Side chain swaps in a minibinder for Giardia tubulin-specific chaperone A

The target, from tubulin-specific chaperone A of Giardia intestinalis: MTGSILQRAKAYEAVLVAELREIDKDAKYLQVCQRKYGDIMNIPIEHLQREFEARKALLKLLHKTIALIKDSPPCAREIWAEFEAASKEIY

The starting binder, 70 residues long: SNKTLAEVLKEIDELLAKLRAAGGKNAELADQLQRIVDDIQGDDSGPSDARKARVLDRAKKEIEDRARAQ

A model of the two together, with the target as the first chain:
């Protein structure tokens, strides 16, 4: 039970880290395009930055959640449910 | 999104046609999008087709939003 929840949490962590890396690379590529084409890319870059910050906040929450589960294994299901509820407010 | 580069380029071609038909500032938006598409398509420096697709889709959506705001 607790191990399955931790596996789910670590899988989600890997997804968030990968998404953050891709957003960062996309943003850097758009900045190159912005330098060539003027301000048409400013709004798309701002959208990417908001997506980046949301995922950073979610990753920070997830790290705290993993630590709490490791500290209180019998409470893992309740701790995970709180994470899921809080994560919906970030998006 | 899950769109391939080919799918995004097809959507962009459709948008360019609509913008050019509308004329005026929309035709100027089409010219801007066309230049971005040409340069990204010709970029062999490292970006994957998946990154090109994502970036082009975002540029497309920005152009759509600007056209709608007129």
């Amino acid at each position: 039970m607790t191990g399955s929840i931790l596996q789910r949490a670590k899988a989600y962590e890997a997804v968030l880290v990968a998404e953050l890396r891709e957003i960062d690379k996309d943003a850097k590529y758009l900045q190159v395009c912005q330098r060539k084409y003027g301000d048409i890319m400013n709004i798309p870059i701002e959208h990417l930055q908001r997506e980046f910050e949301a995922r950073k906040a979610l990753l920070k929450l997830l790290h705290k959640t993993i630590a709490l589960i490791k500290d209180s294994p019998p409470c893992a299901r309740e701790i995970w449910a709180e994470f899921e509820a809080a994560s919906k407010e970030i998006y | 999104s899950n769109k391939t580069l080919a799918e995004v380029l097809k959507e962009i071609d459709e948008l360019l046609a609509k913008l050019r038909a509308a004329g005026g500032k929309n035709a100027e938006l089409a010219d801007q999008l066309q230049r971005i598409v040409d340069d990204i398509q010709g970029d062999d420096s490292g970006p994957s087709d998946a990154r090109k697709a994502r970036v082009l889709d975002r540029a497309k959506k920005e152009i759509e939003d600007r056209a709608r705001a007129q």

The site is a helical face of the target, with acidic E22 and D26, aromatic Y29 and Y37, and a nonpolar stretch of I40, M41, I43 and P44. The binder meets it with its second and third helices and the loop between them. All structures and outcomes here are computed, and none has been tested experimentally. Each round edits the reference, the best design so far, which at first is the starting binder.

Round 1 is V55->W, at a third-helix valine that rests against the target's Y29 and L30. Predicted affinity is much lower, and the binder has no reliable placement. Tryptophan is probably too large for the space valine fills.

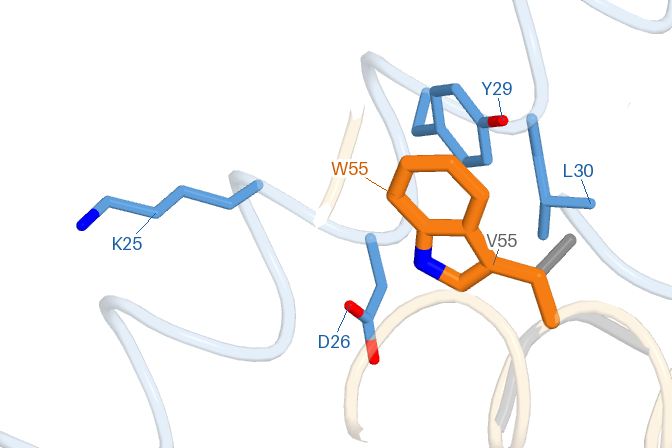
V55->W laid onto the earlier pose near target Y29 and L30, with the old side chain gray, the new one orange and target residues blue. Dashes in these pictures mark polar contacts in a single prediction; the discussion ignores those that don't recur across predictions.

Round 2 pairs D43->E with R51->M. The loop's D43 hydrogen bonds to target Y29, while the third helix's R51 forms salt bridges with target E22 and D26 and lies along K25 and Y29. This is a far poorer predicted binder, with no trustworthy pose. Methionine cannot pair with acids, but the longer loop residue may share the blame.

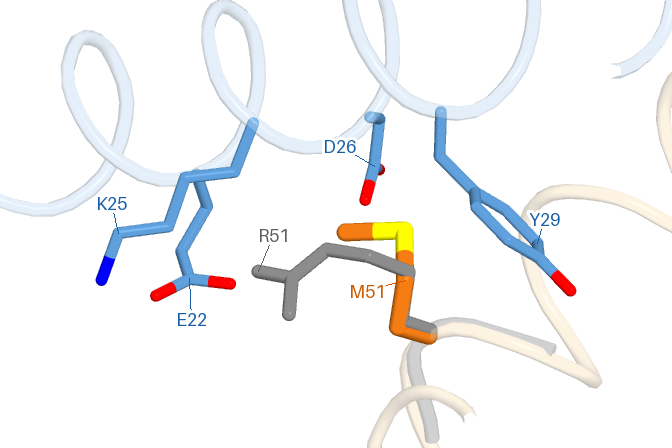
R51->M laid onto the earlier pose beside target E22, K25, D26 and Y29.

Round 3 makes R51->K and R66->K. Further along the helix from R51, R66 bonds to the side chain and backbone of target D39 and touches target I40. Predicted affinity falls steeply, and the docking becomes uncertain. Both charges are retained, so arginine's reach or broad hydrogen-bonding tip may matter at either position.

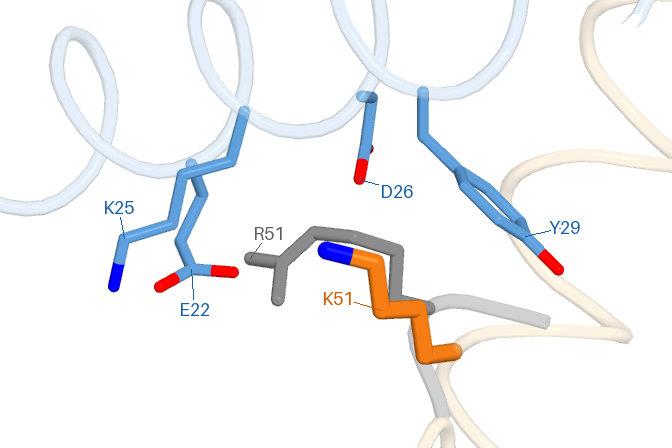
R51->K beside target E22, K25, D26 and Y29.

Round 4 tries R51->H alone, at the arginine facing target E22 and D26. The variant is a much poorer predicted binder, again without a dependable pose. Short and mostly uncharged, histidine seems a poor match for these acids.

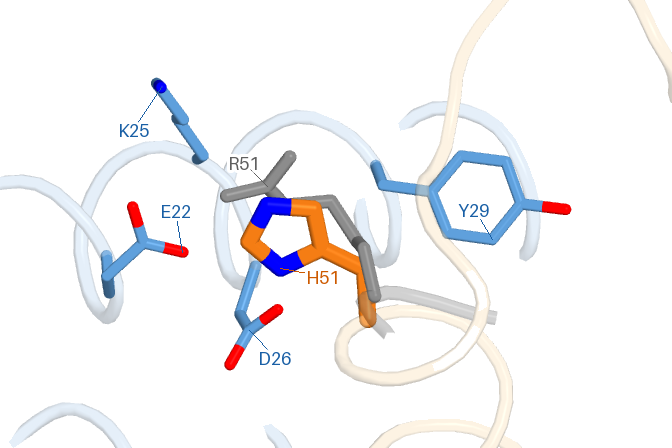
R51->H with target E22, K25, D26 and Y29.

Round 5 isolates R66->K, at the contact with target D39 and I40. Predicted affinity is lower. The lysine finds no lasting partner, and binder A59 and I63 lose their hold on target M41 and I40. This drop is milder than in round 3, suggesting that lysine at 51 also contributed there.

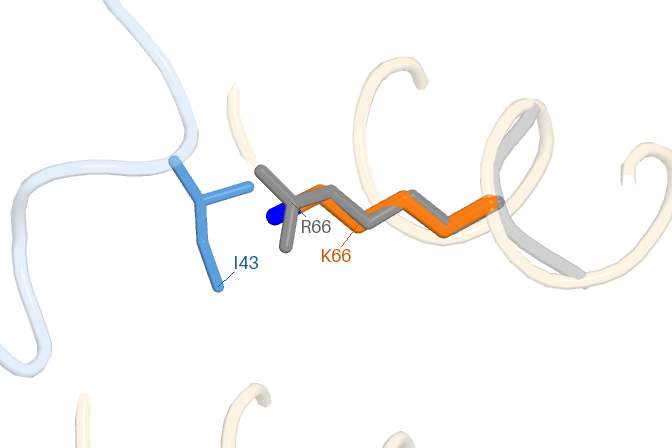
R66->K near target I43, with the old binder laid onto the new pose.

Round 6 combines R51->Q, at the acid-facing arginine, with E62->A, at a third-helix glutamate lying against target I40, I43 and P44. The result is a better predicted binder and becomes the reference. Q51 hydrogen bonds to target D26 and the backbone of K25, A62 touches P44, and binder Q32 gains a bond to the backbone of target Y37. Removing a charge from a greasy surface could help, though this round cannot separate the swaps.

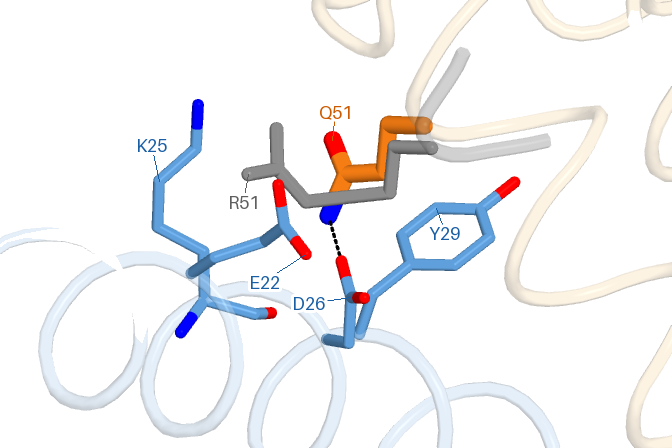
R51->Q among target E22, K25, D26 and Y29.

Round 7 makes A62->E, where the alanine touches target P44. Predicted affinity goes down. The glutamate leans on target I40, and binder Q32 loses its backbone bond. Alanine therefore earns credit of its own, probably because a small, uncharged side chain suits this nonpolar patch.

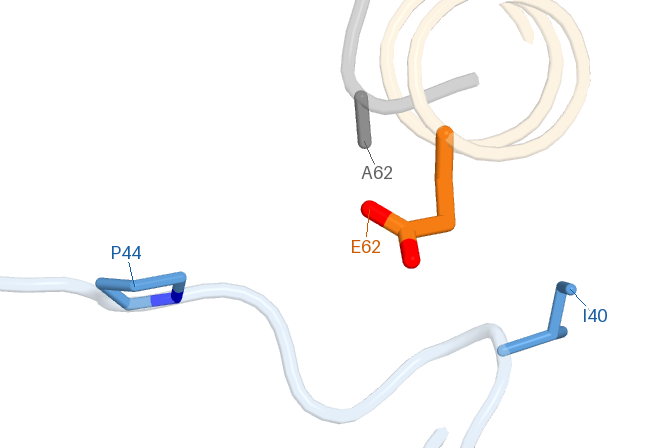
A62->E beside target I40 and P44.

Round 8 is R58->F, at a third-helix arginine that packs against target L48 and pairs with E51. Predicted affinity is far lower. The ring settles on target I43 and P44 instead, and binder I36 leaves target M41. A side chain with no polar group may be unable to hold the original location.

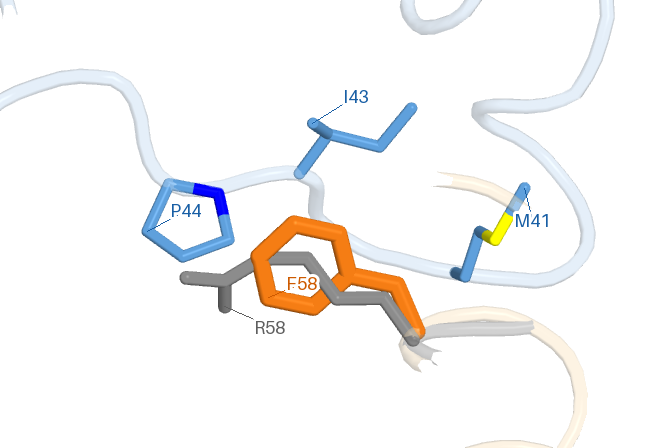
R58->F near target M41, I43 and P44, with the old binder laid onto the new pose.

Round 9 brings Q51->N and I63->K. Q51 bonds to target D26 and the K25 backbone, and I63, on the same helix, touches target I40. Together they make a much poorer predicted binder. N51 keeps D26 and meets Y29 but loses K25, while K63 bonds to the backbone of target I40. Either shorter reach at 51 or a charge beside nonpolar surface could be responsible.

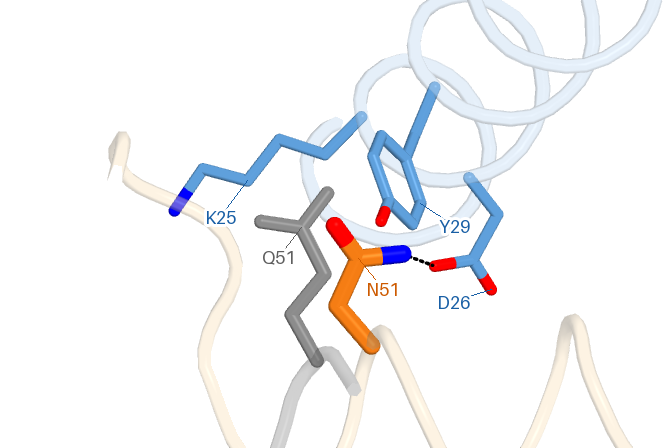
Q51->N with target K25, D26 and Y29.

Round 10 tests Q51->R, at the glutamine bonded to target K25 and D26. Predicted affinity rises, and this becomes the reference, differing from the start only by E62->A. Arginine recovers its salt bridges to target E22 and D26 and its packing on Y29, the likely source of the gain. The pose also shifts, bringing binder R35 and I36 onto target I40 and binder Q32 onto I43. Round 6 apparently improved despite its glutamine.

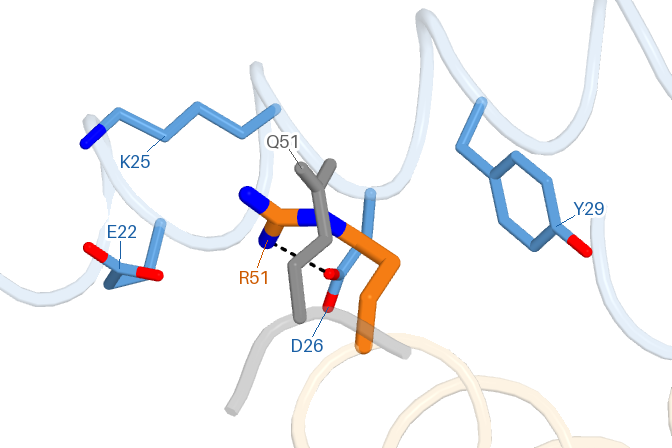
Q51->R facing target E22, K25, D26 and Y29.

Round 11 joins I40->V with R54->Q. The binder's I40, on the second helix, now touches target M41, and R54, on the third, pairs with target E22 and D26. The variant is a poorer predicted binder. V40 only grazes target Y37, Q54 hardly reaches D26, and binder D44 loses its salt bridge to target K36. Lost packing and lost charge are both plausible causes.

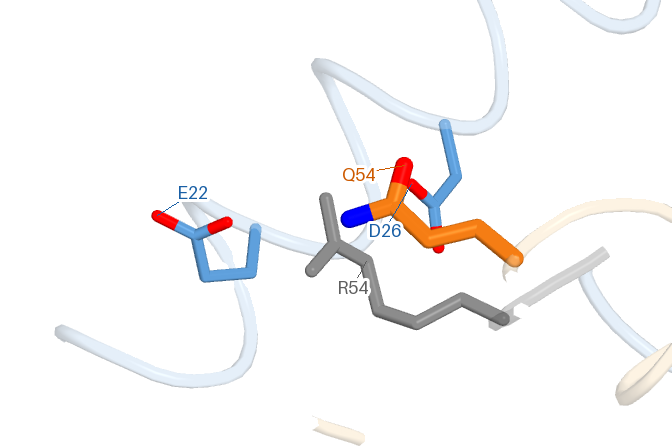
R54->Q beside target E22 and D26.

Round 12 is D39->L, where the binder's second helix rests on target Y37 and M41. Predicted affinity is essentially unchanged, so the reference stays. Leucine touches the same residues, suggesting that this contact does not depend on charge.

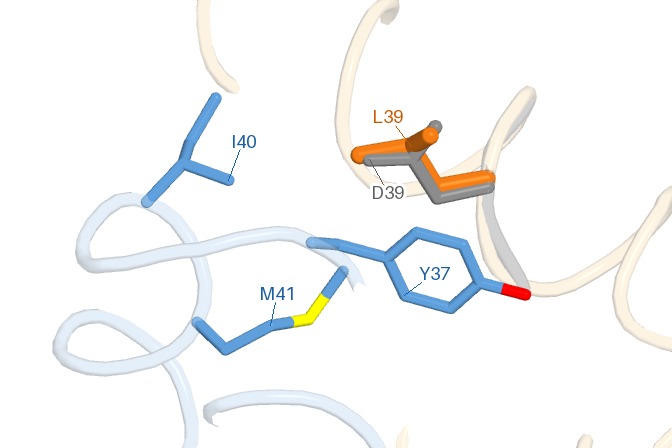
D39->L near target Y37, I40 and M41.

Round 13 tries I40->K, at the binder isoleucine against target M41. Predicted affinity drops sharply. Lysine packs on target Y29 and hydrogen bonds to it, while the pose shifts and binder R35 and I36 leave target I40. A long, charged side chain seems unable to replace isoleucine's packing.

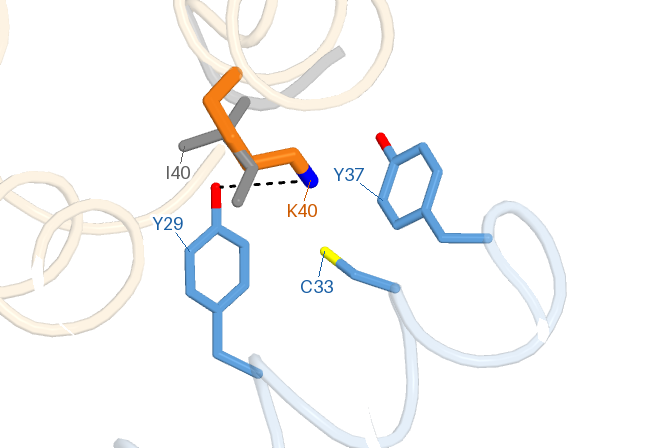
I40->K near target Y29, C33 and Y37, with the old binder laid onto the new pose.

Round 14 makes I40->L at the same contact with target M41. This is a far poorer predicted binder. Leucine also turns to target Y29, and the shifted pose pulls binder Q32 and R35 off target I40. Since leucine is equally large and greasy, isoleucine's particular shape probably matters.

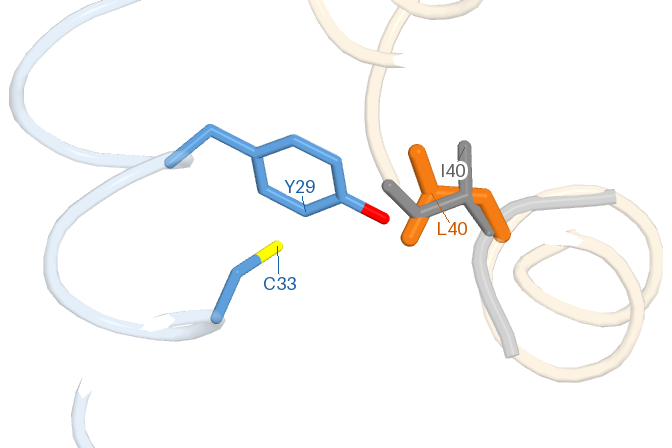
I40->L near target Y29 and C33, with the old binder laid onto the new pose.

Round 15 is D65->Y, at a third-helix aspartate paired with target R50. Predicted affinity is much lower. Tyrosine lands on target I43, the pose moves, and binder Q32 and R35 again lose target I40. The salt bridge may help fix the binder's position, or the ring may crowd it.

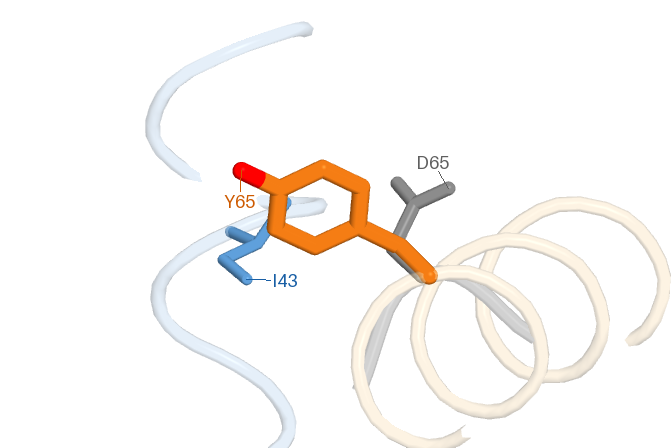
D65->Y near target I43, with the old binder laid onto the new pose.

Round 16 makes I36->V, at a second-helix residue nestled against target I40, M41 and I43. It is about as good a predicted binder as the reference, which is retained. Valine keeps those contacts and adds P44, so a slightly smaller branched side chain appears sufficient.

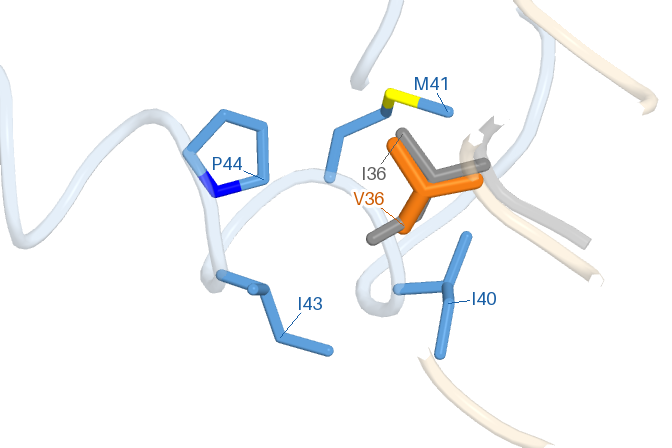
I36->V against target I40, M41, I43 and P44.

Round 17 tries I36->F, in the same nook of target I40, M41 and I43. Predicted affinity falls a long way. The ring touches target L30, M41 and P44 but loses I40 and I43, and binder D43 lets go of target Y37. Phenylalanine is likely too bulky to sit where the branched residues do.

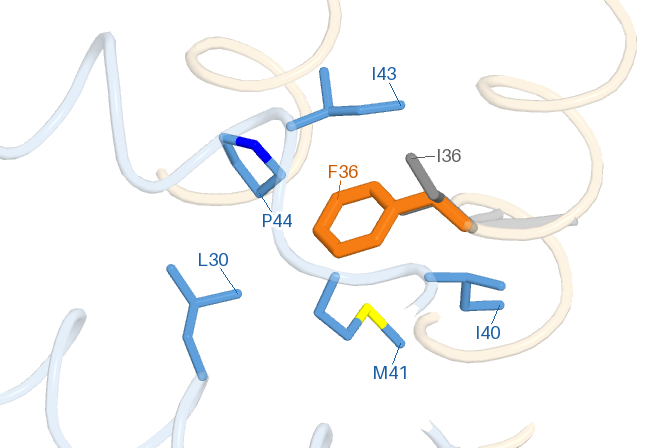
I36->F among target L30, I40, M41, I43 and P44.

Round 18 is R58->Y. In the current pose, this arginine pairs with target D26 and E51, hydrogen bonds to H47 and packs on L48. The variant is a better predicted binder and becomes the reference. Tyrosine hydrogen bonds to target D26 and packs against it and P44, H47, L48 and E51. Its hydroxyl may anchor the ring as phenylalanine could not, although phenylalanine was tried with Q51 and a different pose.

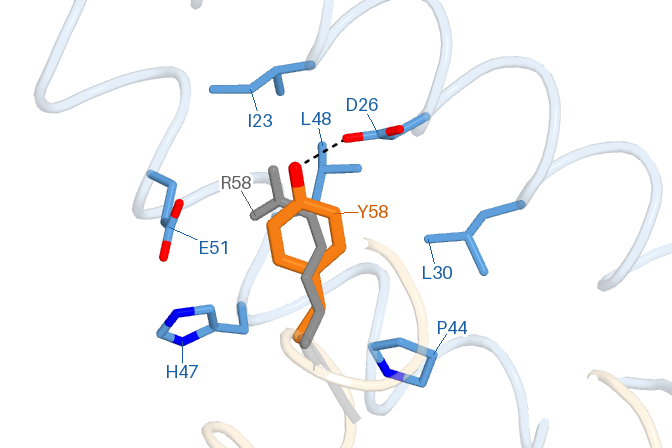
R58->Y surrounded by target D26, P44, H47, L48 and E51.

The best design overall carries R58->Y and E62->A. Its predicted affinity is far higher than the start's, and its interface is modelled with confidence.

The final sequence: SNKTLAEVLKEIDELLAKLRAAGGKNAELADQLQRIVDDIQGDDSGPSDARKARVLDYAKKAIEDRARAQ

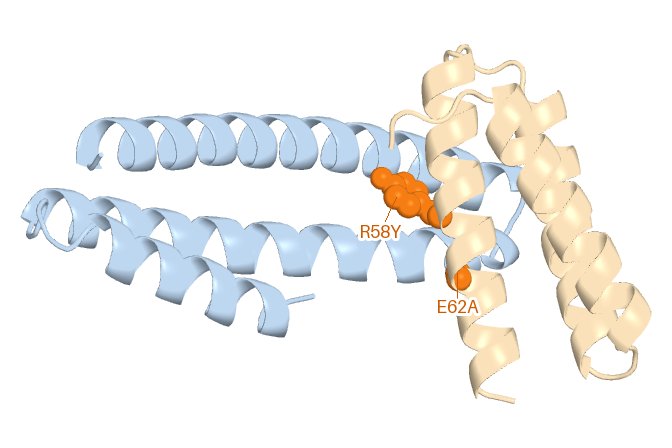
The final complex, with the target pale blue, the binder pale orange and the changed side chains as orange spheres.

The predictions favor a binder that meets the target's E22 and D26 with arginine at 51, probably supported by arginine at 54. They favor tyrosine at 58, offering both a ring for packing and a bond to target D26, and alanine over glutamate at 62, beside target I43 and P44. The nonpolar contacts call for compact, branched residues: isoleucine or valine at binder 36, isoleucine at 40 and valine at 55. Binder 39 accepts aspartate or leucine. At the edges, the models keep binder D43 against target Y29 and Y37, and favor D65 and R66, which end up paired with target R50 and E46.

The predictions argue against bulky rings at binder 36, 55 and 65, a ring with no polar group at 58, and histidine at 51. They also warn against assuming that similar residues are interchangeable, since leucine at 40 and lysine at 66 both lower predicted affinity.